The surface this nanobody covers is a mostly helical patch, bordered by a loop and a stretch of strand, on a NifB/NifX family molybdenum-iron cluster-binding protein. Every structure and binding outcome here comes from computation, not experiment.

Target: MALRVMKIALPETGGIVSGPGEAEMVRIYETEPSISIIEQYENPALTAPSARGIWMLRSALDRGASTIIVSGIGSHAFEFLEGKGDLYIAAGMGIEEAVENFKSGKLPKLDHPNHQSDHSHNNEQ

Starting nanobody: QVQLQESGGGLVQPGGSLRLSCAASGLTVSFFGMSWYRQAPGKERELVATTLSGIDYIQYADSVKGRFTISRDNAKNTVSLQMNSLKPEDTAVYYCNLFTVRGGRPYNYWGQGTQVTVSS

Predicted structure:
Amino acid sequence: MALRVMKIALPETGGIVSGPGEAEMVRIYETEPSISIIEQYENPALTAPSARGIWMLRSALDRGASTIIVSGIGSHAFEFLEGKGDLYIAAGMGIEEAVENFKSGKLPKLDHPNHQSDHSHNNEQ
Amino acid sequence: QVQLQESGGGLVQPGGSLRLSCAASGLTVSFFGMSWYRQAPGKERELVATTLSGIDYIQYADSVKGRFTISRDNAKNTVSLQMNSLKPEDTAVYYCNLFTVRGGRPYNYWGQGTQVTVSS
Repeated sequence: MALRVMKIALPETGGIVSGPGEAEMVRIYETEPSISIIEQYENPALTAPSARGIWMLRSALDRGASTIIVSGIGSHAFEFLEGKGDLYIAAGMGIEEAVENFKSGKLPKLDHPNHQSDHSHNNEQ
Repeated sequence: QVQLQESGGGLVQPGGSLRLSCAASGLTVSFFGMSWYRQAPGKERELVATTLSGIDYIQYADSVKGRFTISRDNAKNTVSLQMNSLKPEDTAVYYCNLFTVRGGRPYNYWGQGTQVTVSS
């Protein structure tokens, strides 16, 4: 069975999976012949005056990476990605653990908005 | 040379309307994320509205949702902010901002600001 080549984006800080609006770096992986890093760049969210997580996600999509592994995501960034890519949650994981868990199908996929109710102050203003 | 020029500010009574415009020269607005910010005396600058180029995405501050509308006119190379049902708390200097990242480099431009005053 031939696996489809895909690109995976992973925002991180100091080797730990991070949020798309807060991460210092973004890593791009390619899945064939094995998962390996093909690019690493400074997160454009850090210079964005607003919509920080969305600028990170746009940078990944522009690089052809439509699979995104993050520590968490706000509702606006989730809505932006809807229909454009797949989102996986690796809260508190180091990069190597997150990639390995993705390979083995252990990372939870986020299929629905998880911030539909506004019971508390949202930091993504 | 890149220049952003805001216009449309002024004095208006509560409940009134104003339309702000930001005309850009030296760049093409359709290549940028476009935002309006405001700063009231003694307060920090805050995001009011933003729209991203090439994608159908708009975000508003909670305090202005349903009253303000951001729009873009690519033919005139402008972005606008329609402000309805204005309140005294909307009094501020309003700034146009264009931002993008190209080839890993940020490009971030600000206008000079236009005053909006809502007072009886």

Numbering runs sequentially along each chain, not by an antibody scheme. All substitutions are in the nanobody, and each mutant is built on and compared with the best design so far. The starting design has no reliable docked position, so its contacts are unknown.

Q: Might Tyr57Lys, which replaces a CDR2 aromatic with a positive charge, be expected to bind the target more poorly?

A: Yes, poorer binding is expected. Neither design docks convincingly, so no contact explains why.

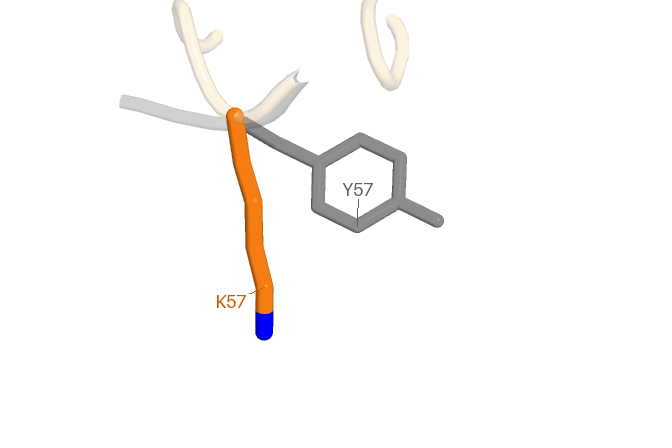
Tyr57Lys, superposed, with the old side chain gray and the new one orange; target residues, blue in these views, are too distant to appear. In every panel, a dashed line is a polar contact in that particular model; the discussion ignores those that don't recur across predictions.

Q: Is Tyr57Asn/Gln59Leu/Pro106Thr, spanning CDR2 and CDR3, a weaker or stronger predicted partner?

A: Weaker, it appears. The placement stays uncertain, and no single substitution can be blamed.

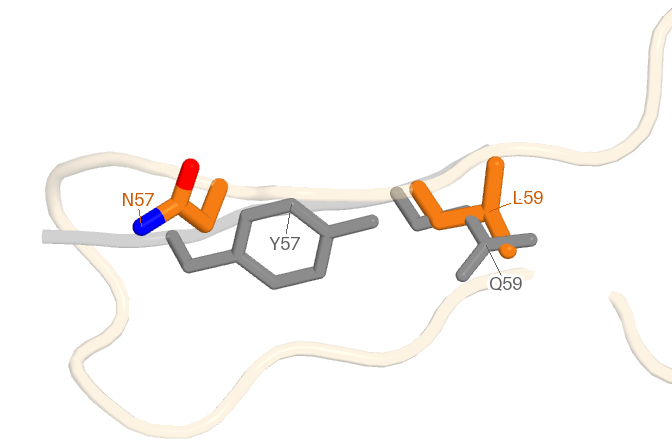
Gln59Leu and Tyr57Asn, superposed, with no target residue in range.

Q: Is Phe99Val, which shrinks a hydrophobic CDR3 side chain, worth pursuing for binding?

A: No, it is predicted to bind worse. Lost aromatic surface may matter, but there is no dependable pose to check.

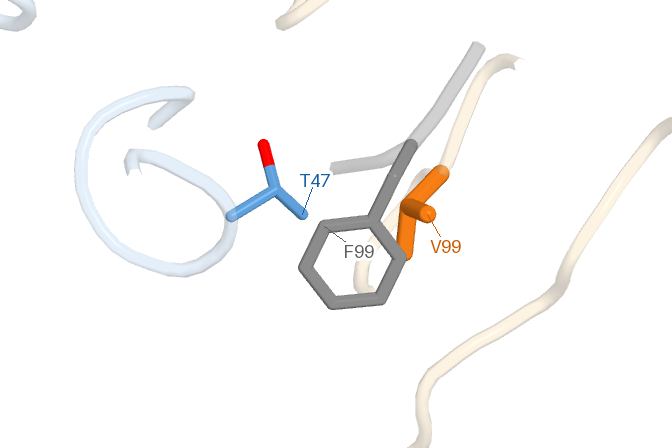
Phe99Val, superposed, with target Thr47.

Q: Does Thr50Gln/Ser53Asp/Tyr57Ile, all in CDR2, weaken or strengthen predicted binding?

A: It weakens it. The complex remains ill-defined, leaving the cause open.

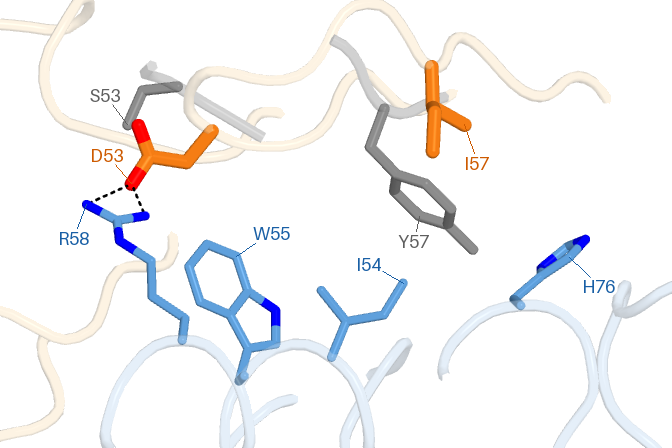
Tyr57Ile and Ser53Asp with target Ile54, Trp55, Arg58 and His76.

Q: Might Tyr57Arg, which puts a long cation in CDR2, be expected to bind more poorly?

A: Yes. As with lysine, predicted binding falls and no trustworthy pose emerges.

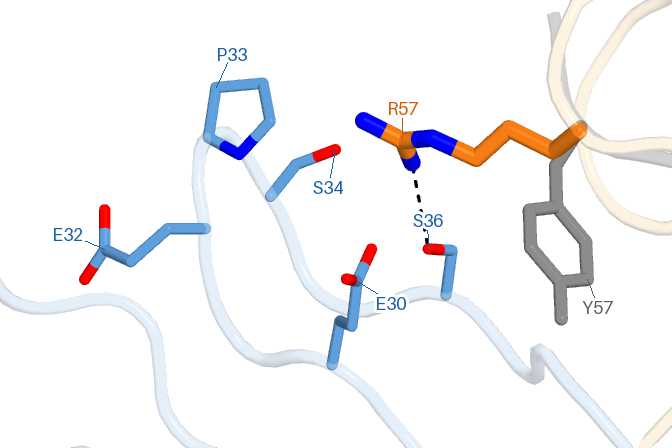
Tyr57Arg, superposed, with target Glu30, Glu32, Pro33, Ser34 and Ser36.

Q: Is Tyr57Gln, with a neutral amide at that position, a weaker or stronger predicted partner?

A: Weaker, it appears, again without a settled pose. Charged and neutral replacements both lose ground, suggesting that the tyrosine itself is useful.

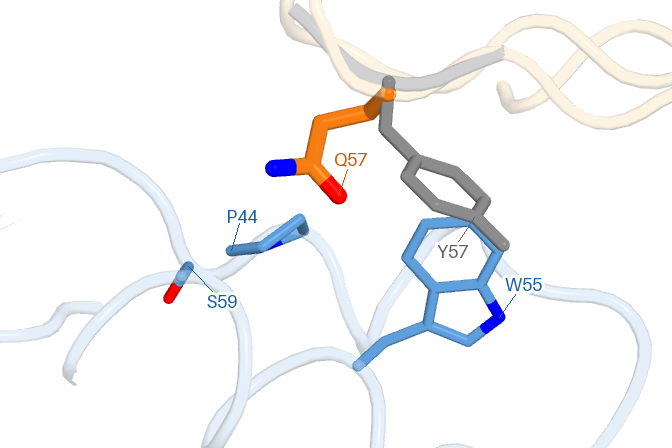
Tyr57Gln, superposed, with target Pro44, Trp55 and Ser59.

Q: Is Gln59His, which trades a CDR2 amide for a ring, worth pursuing for binding?

A: No, worse binding is predicted. The docking is too uncertain to supply a reason.

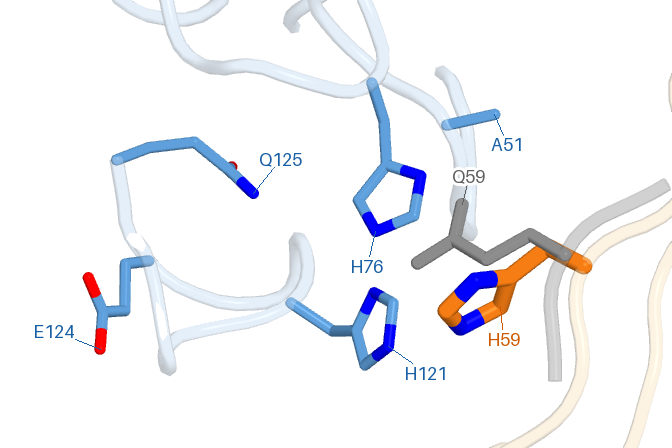
Gln59His with target Ala51, His76, His121, Glu124 and Gln125.

Q: Does Ser53Thr, which adds one methyl group in CDR2, weaken or strengthen predicted binding?

A: It strengthens it greatly, and this mutant becomes the best design so far. The nanobody now takes a defined position, yet its Thr53 makes no consistent contact with the target. The effect may be indirect, with the branched side chain steadying the shape of CDR2.

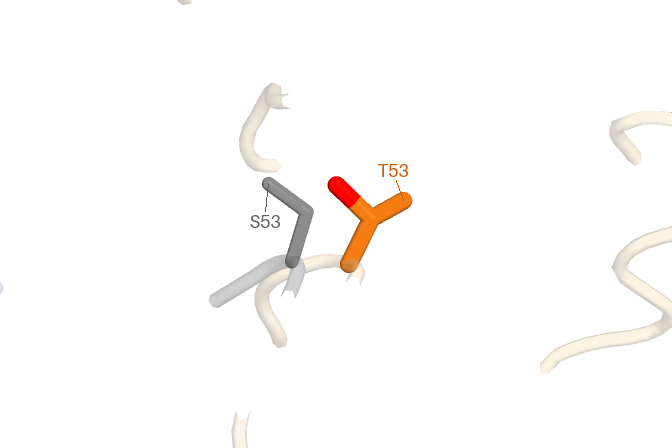
Ser53Thr, superposed, with no target residue in range.

Q: Nanobody Ser35 in CDR1 grazes target Pro49. In CDR3, Phe99 lies against target Thr47, Ala48, Pro49 and Trp55, and the Gly103 backbone hydrogen-bonds to target Asp62. Might Ser35Asp/Phe99Asp/Gly103Leu be expected to bind more poorly?

A: Yes, far poorer binding is expected, and the defined pose is lost. Placing carboxylates against a largely nonpolar patch is probably costly, and leucine may disturb the backbone shape that glycine allows. Their shares cannot be separated, though valine at nanobody position 99 also fares worse than phenylalanine.

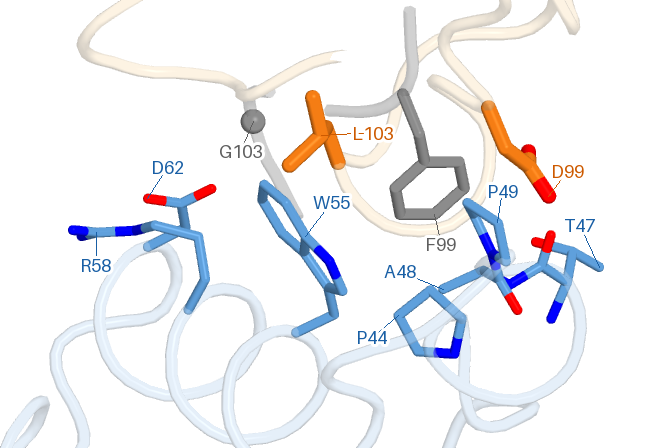
Phe99Asp and Gly103Leu, laid onto the earlier pose, with target Pro44, Thr47, Ala48, Pro49, Trp55, Arg58 and Asp62.

Q: In CDR1, Phe31 rests on target Ile54, Trp55 and Phe80, while Gly33 only brushes target Trp55. The backbone of CDR3 Gly104 hydrogen-bonds to target Asp62 and Arg63. Is Phe31Leu/Gly33Glu/Gly104Ser a weaker or stronger predicted partner?

A: Stronger, it appears, and all three substitutions are carried forward. Leu31 meets target Trp55, Arg58 and Phe80. Glu33 fits against target Pro49, Ser50 and Trp55, hydrogen-bonding to Trp55 and to both the side chain and backbone of Ser50. Ser104 touches target Tyr41 and hydrogen-bonds to target Arg63.

Elsewhere, nanobody Ser35 settles onto target Pro49, while Leu52 leaves target Trp55 and Val101 leaves target Arg58. Filling the space beside glycine with a hydrogen-bond acceptor is a plausible source of the gain, but no substitution is tested alone.

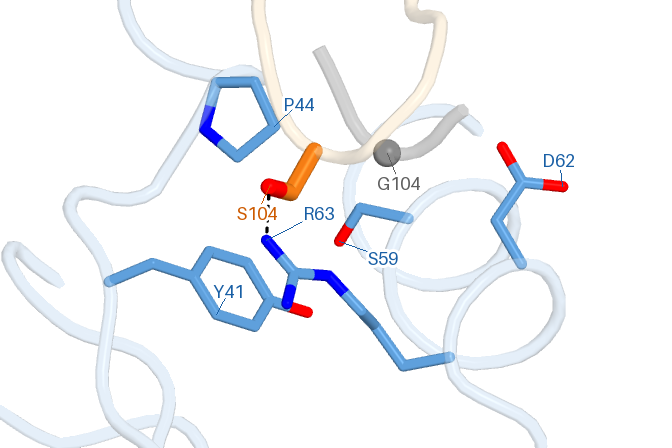
Gly104Ser with target Tyr41, Pro44, Ser59, Asp62 and Arg63.

Q: Nanobody Glu33 hydrogen-bonds to target Ser50 and Trp55, Ser104 contacts target Tyr41 and Arg63, and CDR3 Asn108 skims target Thr47. Is Glu33Tyr/Ser104Asp/Asn108Leu worth pursuing for binding?

A: No, it is predicted to bind far worse and no longer docks reliably. Tyrosine may be too bulky for the glutamate's niche, and aspartate could be repelled by nearby target Asp62, but neither idea is tested separately.

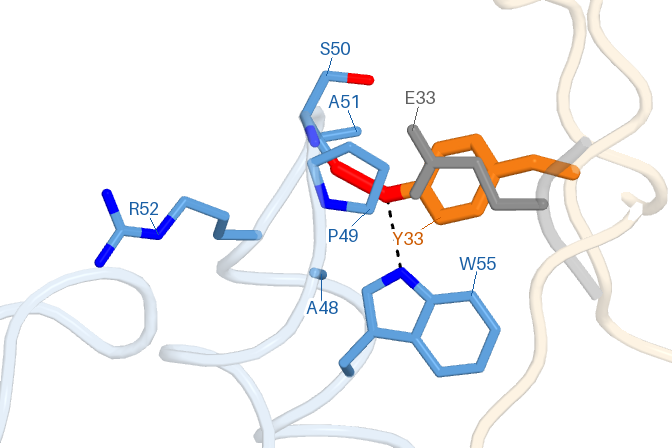
Glu33Tyr with target Ala48, Pro49, Ser50, Ala51, Arg52 and Trp55.

Q: CDR2 Ile55 sits against target Ile54 and Phe80. Does Ile55Leu weaken or strengthen predicted binding?

A: Neither; it holds about steady, and the substitution is not kept. Leucine touches the same pair only lightly. Nanobody Leu52 shifts from target Ala51 to Trp55, and Ser104 loses its hydrogen bond to target Arg63. This hydrophobic contact seems to tolerate a change of shape.

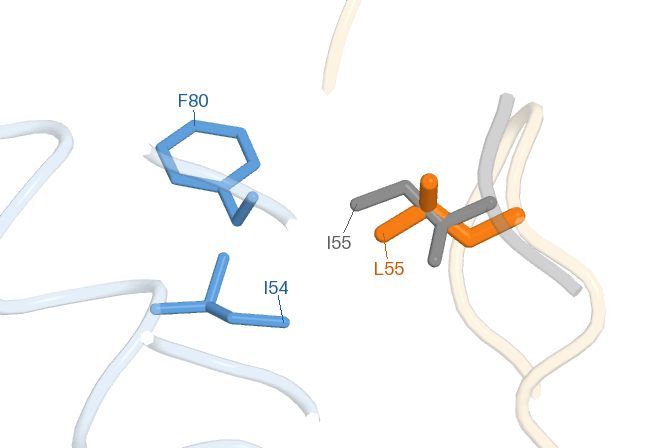
Ile55Leu with target Ile54 and Phe80.

Q: CDR2 Gly54 has no lasting contact with the target. Might Gly54Glu be expected to bind more poorly?

A: No; binding should be similar, and glycine stays. The glutamate finds no partner either and probably faces solvent. Neighboring nanobody Ile55 loses contact with target Phe80 at little apparent cost.

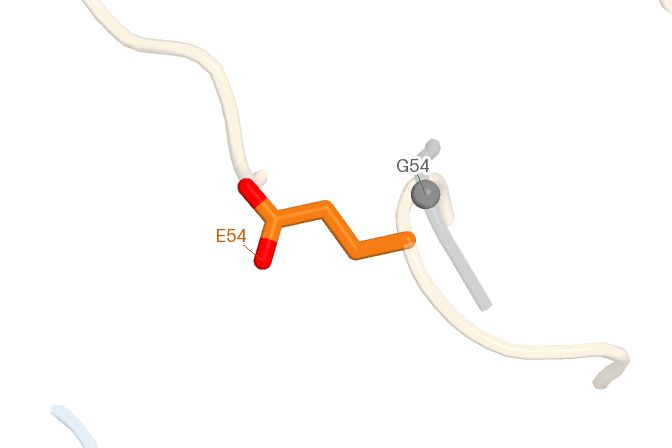
Gly54Glu, with no target residue in range.

Q: CDR1 Phe32 grazes target Trp55, and Glu33 bonds to target Ser50 and Trp55. CDR2 Tyr57 lies along target Ser50, Ala51 and His76, hydrogen-bonding to Ser50 and the Ala51 backbone. Is Phe32Met/Glu33Phe/Tyr57Arg a weaker or stronger predicted partner?

A: Much weaker, it appears, with no credible pose. Both nanobody side chains that bond to target Ser50 are replaced, and phenylalanine has no polar tip to take over. That may explain the loss, and Tyr57Arg alone also hurts the starting design, but the blame here cannot be divided.

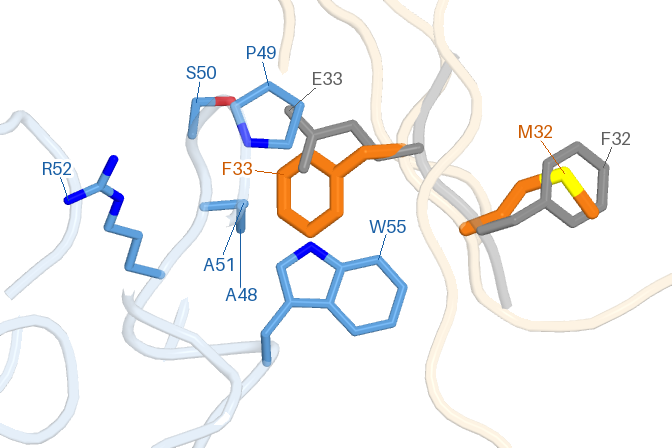
Glu33Phe and Phe32Met, laid onto the earlier pose, with target Ala48, Pro49, Ser50, Ala51, Arg52 and Trp55.

Q: CDR3 Pro106 leans on target Pro44. Is Pro106Leu worth pursuing for binding?

A: Not for binding; the prediction is essentially unchanged, so proline stays. Leucine reaches target Pro44 and Thr47, and nanobody Leu52 regains target Trp55, but Ser104 loses target Tyr41 and Arg63. The gains and losses may cancel.

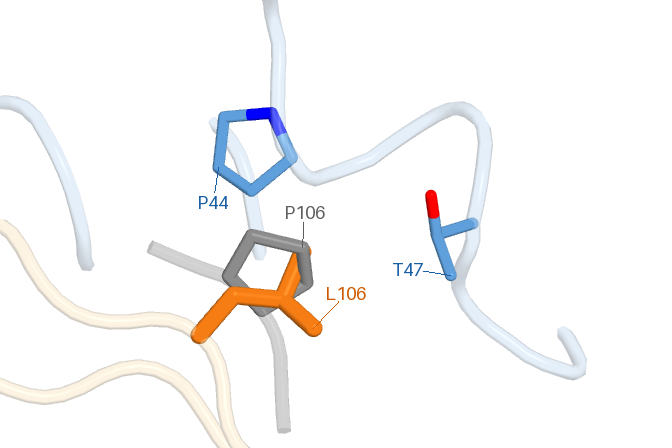
Pro106Leu with target Pro44 and Thr47.

Q: CDR3 Thr100 makes only glancing contact with target Trp55. Does Thr100Tyr weaken or strengthen predicted binding?

A: It strengthens it, and this mutant becomes the best design so far. Tyrosine rests against target Trp55, while nanobody Leu52 returns to that tryptophan and Val101 to target Arg58. Nanobody Ile55 lets go of target Phe80, and Ser104 loses its bond to target Arg63. The broad ring probably covers more of the tryptophan than threonine can, outweighing those losses.

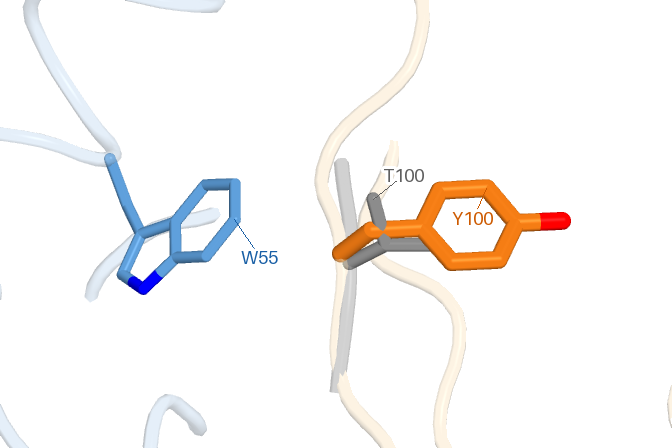
Thr100Tyr with target Trp55.

Q: Nanobody Glu33 still nestles against target Pro49, Ser50 and Trp55, hydrogen-bonding to the latter two. Might Glu33Gln be expected to bind more poorly?

A: No; binding should be similar, and glutamate is retained. Glutamine keeps the contacts with target Pro49 and Trp55 and the hydrogen bonds to Ser50 and Trp55, though it loses the close fit against Ser50 and the bond to its backbone. Length and a polar tip seem to matter more than charge.

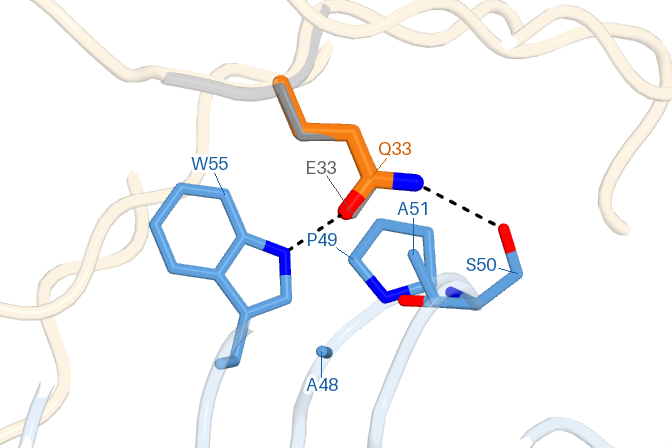
Glu33Gln with target Ala48, Pro49, Ser50, Ala51 and Trp55.

The best design overall carries Phe31Leu/Gly33Glu/Ser53Thr/Thr100Tyr/Gly104Ser. It has a well-defined modelled interface and is predicted to bind far better than the start.

Final nanobody: QVQLQESGGGLVQPGGSLRLSCAASGLTVSLFEMSWYRQAPGKERELVATTLTGIDYIQYADSVKGRFTISRDNAKNTVSLQMNSLKPEDTAVYYCNLFYVRGSRPYNYWGQGTQVTVSS

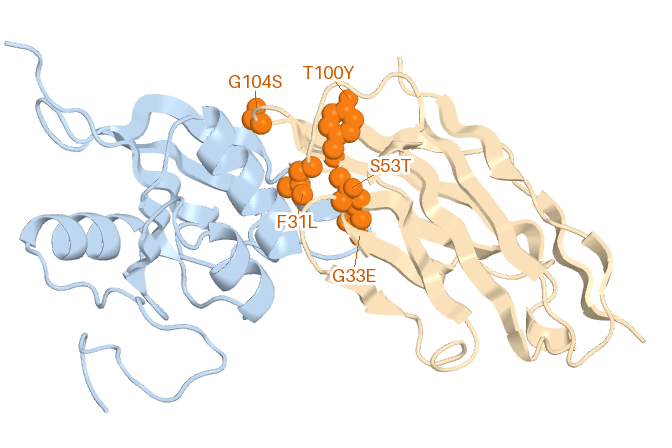
The final complex, with the target pale blue, the nanobody pale orange and the side chains that differ from the start as orange spheres.

The predictions favor a binder that surrounds target Trp55 with hydrophobic and aromatic side chains, here Leu31, Leu52, Phe99, Tyr100 and Val101. Target Pro49 is covered by nanobody Phe99 and Ser35, together with framework Tyr37 and Leu47. Target Ser50 calls for hydrogen-bond partners, supplied by glutamate or glutamine at nanobody position 33 and tyrosine at 57. At the edge of the site, the nanobody's Gly103 backbone bonds to target Asp62.

Away from the contacts, the predictions strongly favor threonine over serine at nanobody position 53, while the swaps tried at 54, 55 and 106 make little difference. They disfavor replacing nanobody Tyr57 or shrinking Phe99. On the less direct evidence of combined mutants, they also argue against aromatic rings at nanobody position 33 and aspartates facing the nonpolar surface around target Pro49.